User: The target is a lipoyl-binding domain-containing protein from Anaerolineae.

Target sequence: MEKYRVFIGENEYLIEIDGDRIWINGQPIYAGIHFLNENGLFMVEKDTGKREFYIEPQEDGTYRVITRGLQVDAVVESEKGRSKKRAEKKEAGAITAPIPGVVTNILVEAGDAVEHNQVLVVLESMKMLMEFRGPFDGLVEKVAVTKGQKVEKGDEMVRIKKVER

Starting nanobody, numbered sequentially: QVQLQESGGGLVQPGGSLRLSCAASGSIDGILAIGWYRQVPGKERELVATIPSDVLRMFADSARGRFTISRGNAKNTVYLQMNNLKPEDTAVYYCWSLQLLSGLIETWGQGTQVTVSS

Predicted starting complex, target first:
């Protein structure tokens, strides 16, 4: 039996795995899990239906999970005594594609002043529109994409420089 | 477990607007997502819009350029602003949440009817 602690935000979950049996905090979970491609696409199958998930390890040791209507980051710790080091390699203000898709709208240009929550770029993926908004007040330093461009996971789309007062 | 209550539905002419509200109460711990689905009779519920994080909004393609989703000041309310409504937007609209507590809990509001008709 393998045991993992999973953290999502401030919540902790104990995951127990014994062959194909899975428990979350002691509650049995009945699901088929299928790896679909090398880009981290999985399908989770339950008696109520199927749902596709993108799961990608991040450089800081977290896992990013994206599905229709949901994006979460999870920290997974094994009880087998391996400590995970967290490495942070984030540039503040860099807006990157979290999954493959097509840029459908770009609402800013380099040099523009932008506000927190201002829509910067729209990506279409998984038959959804993903609106990316400014993380803070600032100036557009770079727009690295054009309308209609296909992007891959991790491609930089827009970069915002924070403005000092 | 969270409790969800919708309001703001009604009858509107094509091209009109409505603003739906979802009030969240009870236990909000472990919420992974909150947003809106809709259901036309005889069809499965379909995603309309969600707020996964401060900087990300997700929308169904059918809502492109017409709907926006936001949180209220107290962050216990989620709004769906629907503009340029079309007859095909007629549906029961549900506030929806997904929580991970000791298990995965999906919560639905009771629904609010939106009817777009001339």
């Amino acid at each position: 039996m393998e045991k993992y602690r999973v953290f999502i935000g401030e919540n902790e979950y104990l995951i127990e795995i014994d062959g194909d049996r899975i428990w979350i905090n002691g509650q049995p979970i009945y699901a088929g899990i299928h790896f679909l491609n090398e880009n981290g696409l999985f399908m989770v199958e339950k008696d109520t239906g199927k749902r596709e998930f993108y799961i990608e390890p991040q450089e800081d040791g977290t896992y990013r999970v994206i599905t229709r209507g949901l994006q979460v980051d999870a920290v997974v710790e094994s009880e087998k005594g391996r400590s995970k080091k967290r490495a942070e390699k984030k540039e503040a203000g860099a807006i990157t594609a979290p999954i493959p898709g097509v840029v459908t709208n770009i609402l800013v240009e380099a040099g523009d002043a932008v506000e927190h929550n201002q829509v910067l770029v729209v990506l279409e993926s998984m038959k959804m529109l993903m609106e990316f908004r400014g993380p803070f007040d600032g100036l557009v330093e770079k727009v690295a994409v054009t309308k209609g461009q296909k992007v891959e996971k991790g491609d930089e789309m827009v970069r915002i420089k924070k403005v000092e007062r | 477990q969270v409790q969800l209550q919708e309001s703001g539905g009604g009858l509107v002419q094509p091209g009109g607007s409505l603003r739906l509200s979802c009030a969240a109460s009870g236990s909000i711990d472990g919420i992974l997502a909150i947003g809106w689905y809709r259901q036309v009779p005889g069809k499965e519920r379909e995603l309309v819009a969600t707020i996964p994080s401060d900087v990300l909004r997700m929308f169904a393609d059918s809502a492109r350029g017409r709907f926006t989703i936001s949180r209220g000041n107290a962050k216990n309310t989620v709004y769906l602003q629907m503009n340029n409504l079309k007859p095909e937007d007629t549906a029961v609209y549900y506030c929806w949440s997904l929580q991970l507590l000791s298990g995965l809990i999906e919560t639905w509001g009771q629904g609010t009817q939106v009817t777009v008709s001339s």

All structures and binding changes here are computed predictions, not measurements.

What happens to the nanobody with L56F and R57Y in CDR2, plus L101V in CDR3?

Expert: This candidate is predicted to bind more weakly, so the starting design remains the current lead. Originally, Leu56 rests against the target's Met130 and Phe132, Arg57 pairs backbones with target Glu131, and Leu101's backbone hydrogen-bonds to target Asn25. The mutant has no reliable placement, leaving the cause unclear.

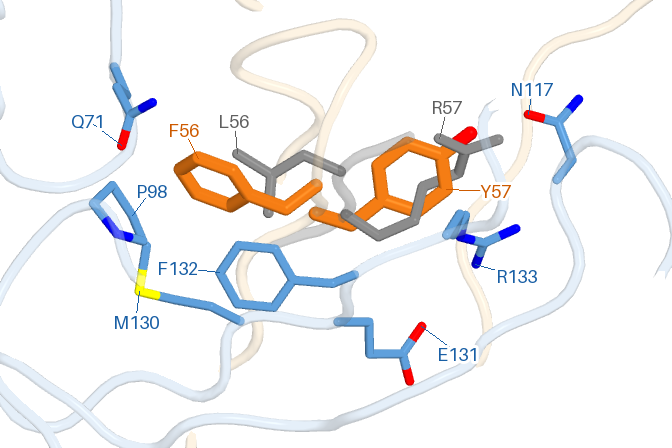
L56F and R57Y near target Met130, Glu131, Phe132 and Arg133, with old side chains gray, new ones orange and target residues blue. Only one of the repeated predictions is pictured each time, with dashes for its possible hydrogen bonds; the description keeps to bonds found in a majority of the models.

User: What about P52V alone, in CDR2?

Expert: Predicted binding is essentially unchanged, and the mutation is not kept. Proline touches the target's Gln71, while valine also reaches Leu70. The site appears to tolerate another small nonpolar residue without rewarding it.

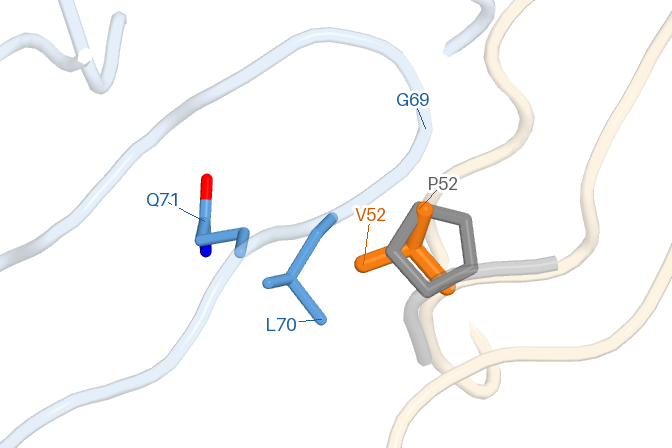
P52V beside target Gly69, Leu70 and Gln71.

User: And M58H and F59L in CDR2, with L101H?

Expert: That is a far poorer predicted binder. In the current lead, Met58 lies against the target's Gly69, Met128 and Met130, while Phe59 pairs backbones with target Leu129. Polar histidine may suit that methionine-rich patch badly, but the candidate's position is uncertain and no mutation is isolated.

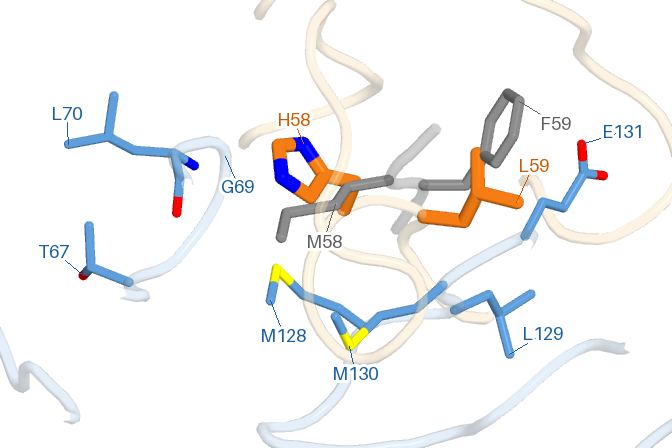
M58H and F59L overlaid on the earlier pose, near target Met128, Leu129, Met130 and Glu131.

User: How do D29K in CDR1 and S102R in CDR3 fare?

Expert: They are predicted to stabilize the complex, and both enter the current lead. Lys29 settles against the target's Asn11, which aspartate only grazed. Arg102, like serine, merely brushes target Ile24, Asn25 and Gln27, and the binder's Leu32 loses target Ile8. Added positive charge might help near the target's acidic residues, but these contacts explain little.

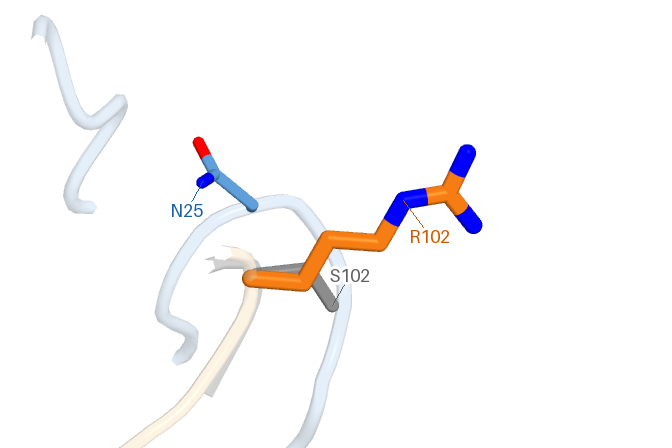
S102R near target Asn25.

User: What does P52T with L101R do?

Expert: The pair is predicted to destabilize the complex severely and is dropped. In the current lead, Pro52 meets the target's Leu70 and Gln71, and Leu101 skims target Tyr13 and Asn25. Both replacements are more polar, but without a dependable pose neither can be singled out.

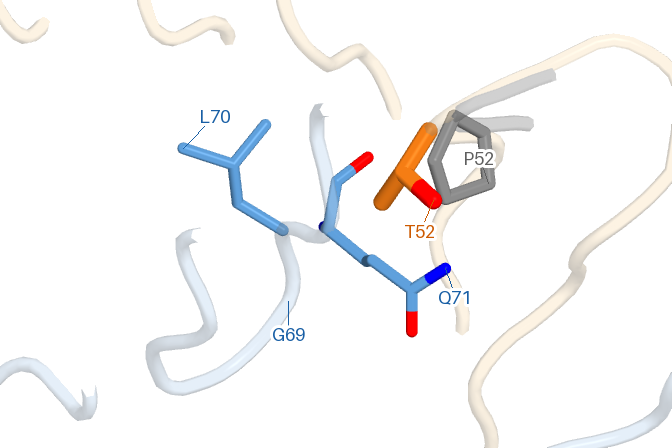
P52T beside target Gly69, Leu70 and Gln71.

User: Suppose R57Y is paired with L98F in CDR3?

Expert: This candidate is predicted to bind more tightly and becomes the current lead. Tyr57 keeps the backbone bond to the target's Glu131 and still lies against target Arg133, without arginine's like charge. Phe98 takes over leucine's contact with target Leu70, while the binder's Met58 loses target Met130. Relieved repulsion is plausible, though either mutation could be responsible, and R57Y also appeared in the weaker first candidate.

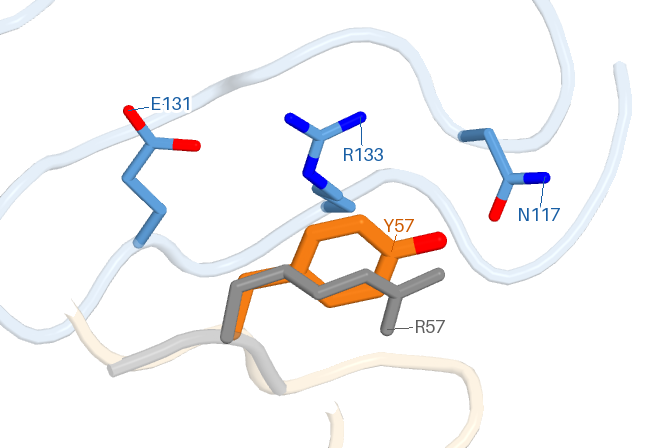
R57Y near target Asn117, Glu131 and Arg133.

User: What about L56R and Y57K?

Expert: The candidate is predicted to bind much more weakly, so neither stays. Its placement is unresolved, but the old contacts suggest why. Arginine replaces a leucine nestled against the target's hydrophobic Met130 and Phe132, and lysine returns positive charge to the neighborhood of target Arg133.

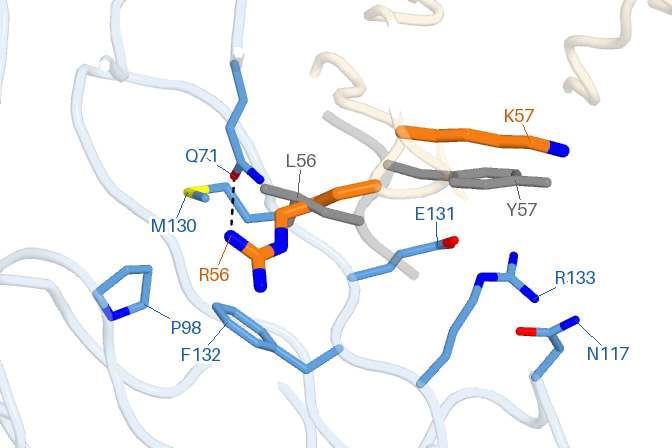
L56R and Y57K near target Met130, Glu131, Phe132 and Arg133.

User: And F59T with L100F in CDR3?

Expert: They make a far poorer predicted binder, with no trustworthy pose, and are discarded. Phe59 had covered the target's Glu131, and Leu100 had fitted against target Ile8, Asn11 and Tyr13. Threonine may offer too little surface, or phenylalanine too much bulk.

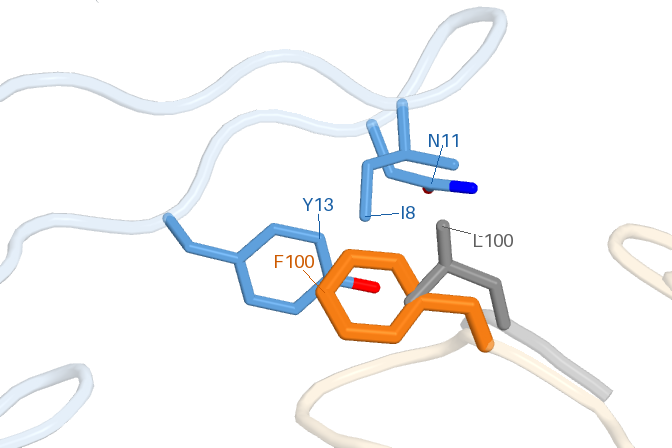
L100F overlaid on the earlier pose, near target Ile8, Asn11 and Tyr13.

User: How about K29R together with P52K and S53D in CDR2?

Expert: These are predicted to destabilize the complex greatly, and the current lead stands. There, Lys29 has no persistent partner, Ser53 grazes the target's Gln71, and Pro52 touches target Leu70 and Gln71. Charge beside that leucine may be unwelcome, although the candidate cannot be positioned well enough to tell.

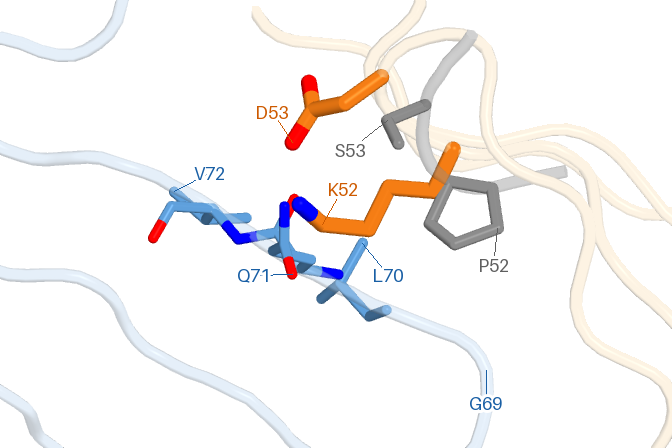
P52K and S53D overlaid on the earlier pose, near target Leu70, Gln71 and Val72.

User: What comes of K29S and L100W?

Expert: This one is predicted to bind far more weakly and is set aside. Neither lysine nor serine at 29 holds a lasting contact. Trp100 retains the target's Asn11 and Tyr13 but loses Ile8, suggesting that the large ring fits poorly. Losing lysine's charge could also matter.

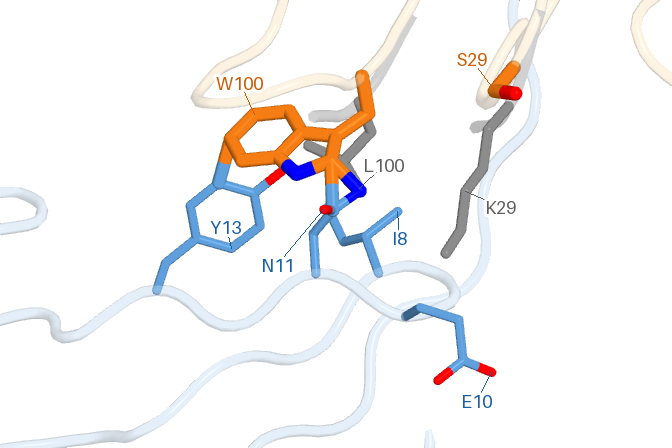
L100W and K29S near target Ile8, Glu10, Asn11 and Tyr13.

User: And if L100F comes with F59L?

Expert: The result is a poorer predicted binder, which is not kept. Leu59 preserves phenylalanine's backbone bond to the target's Leu129 and its contact with Glu131. Phe100 keeps target Ile8 but gives up Asn11 and Tyr13. That again hints at a poor aromatic fit at 100, though F59L may contribute.

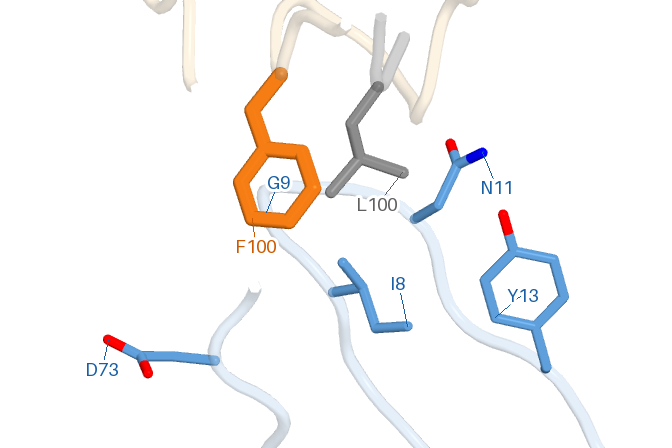
L100F near target Ile8, Asn11 and Tyr13.

User: What does L100V do alone?

Expert: It is predicted to stabilize the complex and joins the current lead. Valine holds the target's Ile8 and Asn11 while letting go of Tyr13, so extra contact does not explain the gain. A compact side chain may let CDR3 sit more comfortably, consistent with the weaker predictions for candidates carrying rings here.

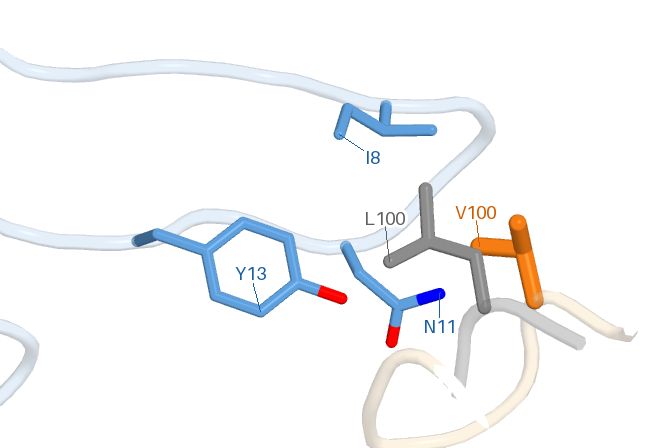
L100V beside target Ile8, Asn11 and Tyr13.

User: What about L56V and Y57F?

Expert: Together they are predicted to bind much more weakly, and both are rejected. Val56 still touches the target's Met130 and Phe132, and the binder's Met58 regains target Met130. Phe57 keeps its contacts with target Glu131 and Arg133 but loses the hydrogen bond that Tyr57 makes to target Asn117 in the current lead. The missing hydroxyl may matter, as may valine's shorter reach.

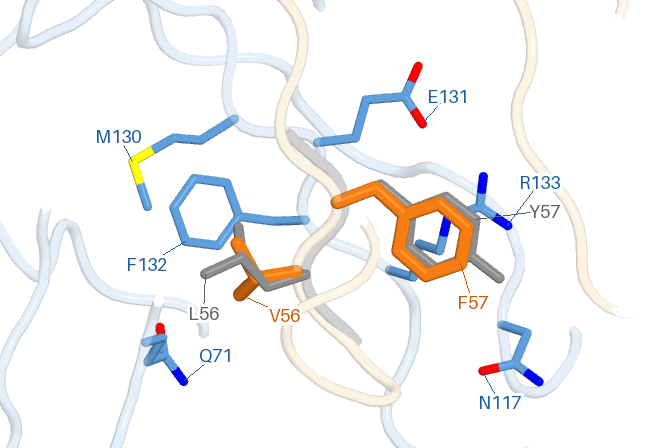
Y57F and L56V near target Asn117, Met130, Phe132 and Arg133.

User: How does the combination of L32F in CDR1, S53R and R102S fare?

Expert: It is a much poorer predicted binder and goes no further. In the current lead, Leu32 leans on the target's Val72, while Ser53 and Arg102 only skim target Gln71 and Asn11, respectively. Larger residues at 32 and 53 might crowd the interface, but no clear pose emerges to confirm that.

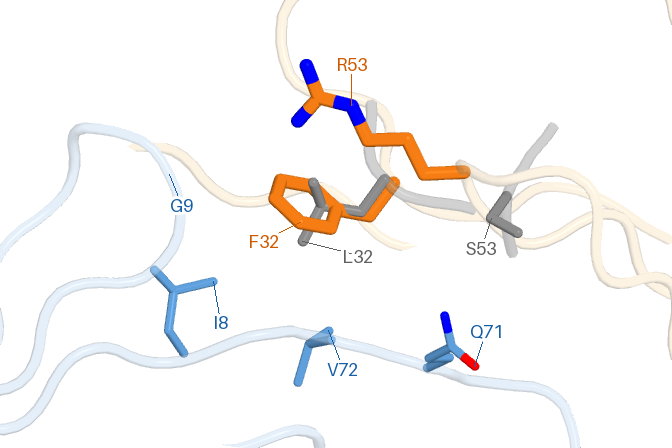
L32F and S53R near target Ile8, Gln71 and Val72.

User: And Y57F with W96D in CDR3?

Expert: This pair is predicted to destabilize the complex strongly, leaving the current lead in place. Phenylalanine again removes the hydroxyl available to the target's Asn117. Aspartate puts a charge where Trp96 lightly touched target Gly69 and Leu70, and might also disturb the nanobody's fold. With the arrangement uncertain, these remain guesses.

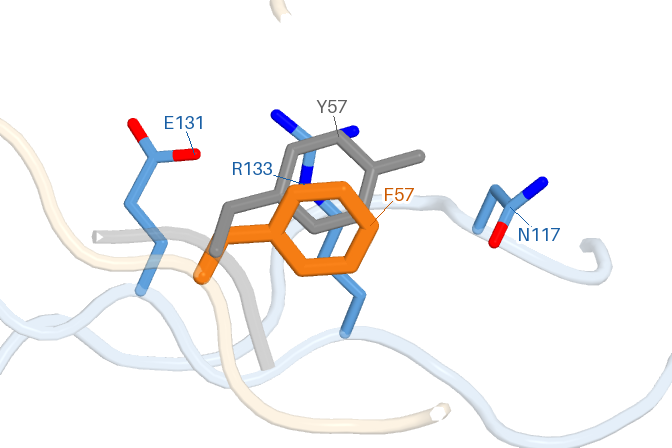
Y57F near target Asn117, Glu131 and Arg133.

User: What happens with K29E, F59Y and F98K?

Expert: The candidate is predicted to bind far more weakly and is not adopted. It cannot be placed reliably, but glutamate brings a like charge to where Lys29 grazed the target's Glu10, and lysine replaces Phe98's hydrophobic contact with target Leu70. Tyr59 only adds a hydroxyl to the ring beside target Glu131, seemingly a milder change.

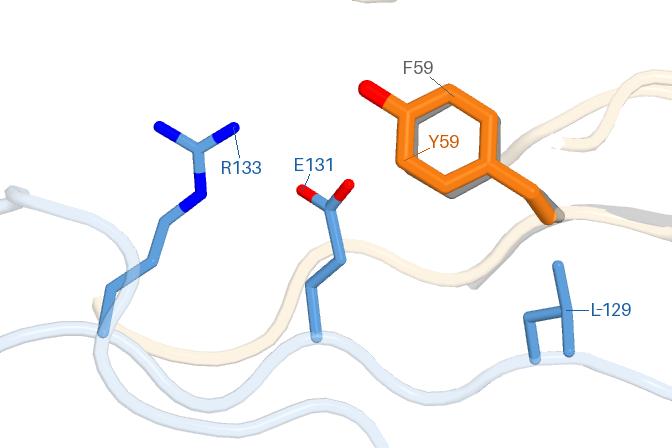
F59Y overlaid on the earlier pose, near target Leu129, Glu131 and Arg133.

User: What about P52L, V55E and F59Y, all in CDR2?

Expert: This is a better predicted binder, and all three enter the current lead. Leu52 keeps proline's contacts with the target's Leu70 and Gln71. Glu55 preserves valine's backbone bond to target Arg133 and its contact with Pro135. Tyr59 retains the backbone bond to target Leu129 and the contact with Glu131, and now also rests against Leu129.

Elsewhere, the binder's Leu47 gains target Gly69, Asp54 settles against target His116, and Asp61 pairs backbones with target Lys127. The longer run of backbone pairing may help, but no single mutation can take the credit.

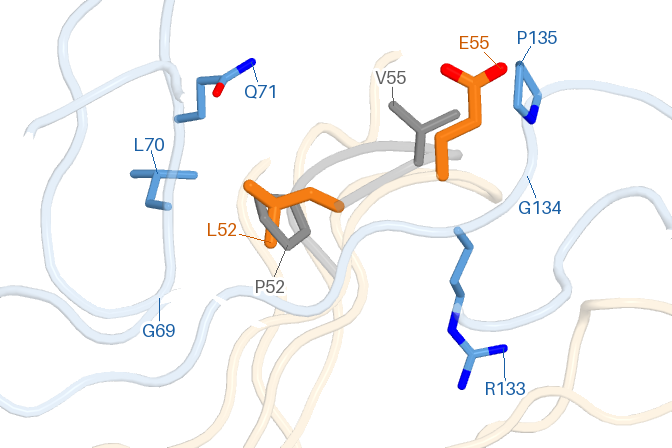
V55E and P52L near target Leu70, Gln71, Arg133 and Pro135.

User: Which design is best overall, and what does this target want?

Expert: The best is that last candidate, carrying D29K, P52L, V55E, R57Y, F59Y, L98F, L100V and S102R. It is predicted to bind far more tightly than the start, with a confidently modelled interface.

Final sequence: QVQLQESGGGLVQPGGSLRLSCAASGSIKGILAIGWYRQVPGKERELVATILSDELYMYADSARGRFTISRGNAKNTVYLQMNNLKPEDTAVYYCWSFQVLRGLIETWGQGTQVTVSS

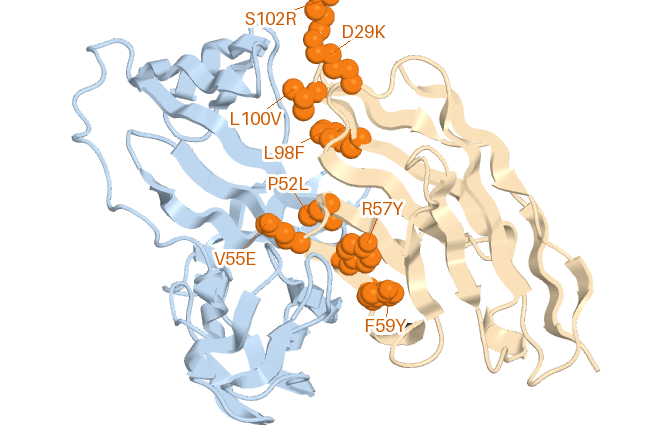
The final complex, with the target pale blue, the binder pale orange and side chains that differ from the start as orange spheres.

The predictions favor a binder that runs along the target's strand, with positions 55, 57, 59 and 61 pairing backbones with target Arg133, Glu131, Leu129 and Lys127. Tyrosine suits 57 and 59, though the bond to target Asn117 is absent from the final model. Between them, hydrophobic Leu56 covers target Met130 and Phe132, and Met58 meets target Gly69 and Met128. The binder's Arg64 adds a salt bridge to target Glu124.

Around target Leu70, the predictions favor nonpolar side chains, as in the binder's Leu52, Trp96 and Phe98. At 100 they favor compact valine against target Ile8, the only improvement traced to a single mutation.

They argue against large rings at 100, positive charge at 57, loss of the Tyr57 hydroxyl, and polar or charged replacements at 52, 56, 58, 96 and 98. Those warnings are tentative, because each comes from candidates carrying several mutations, often without a reliable pose.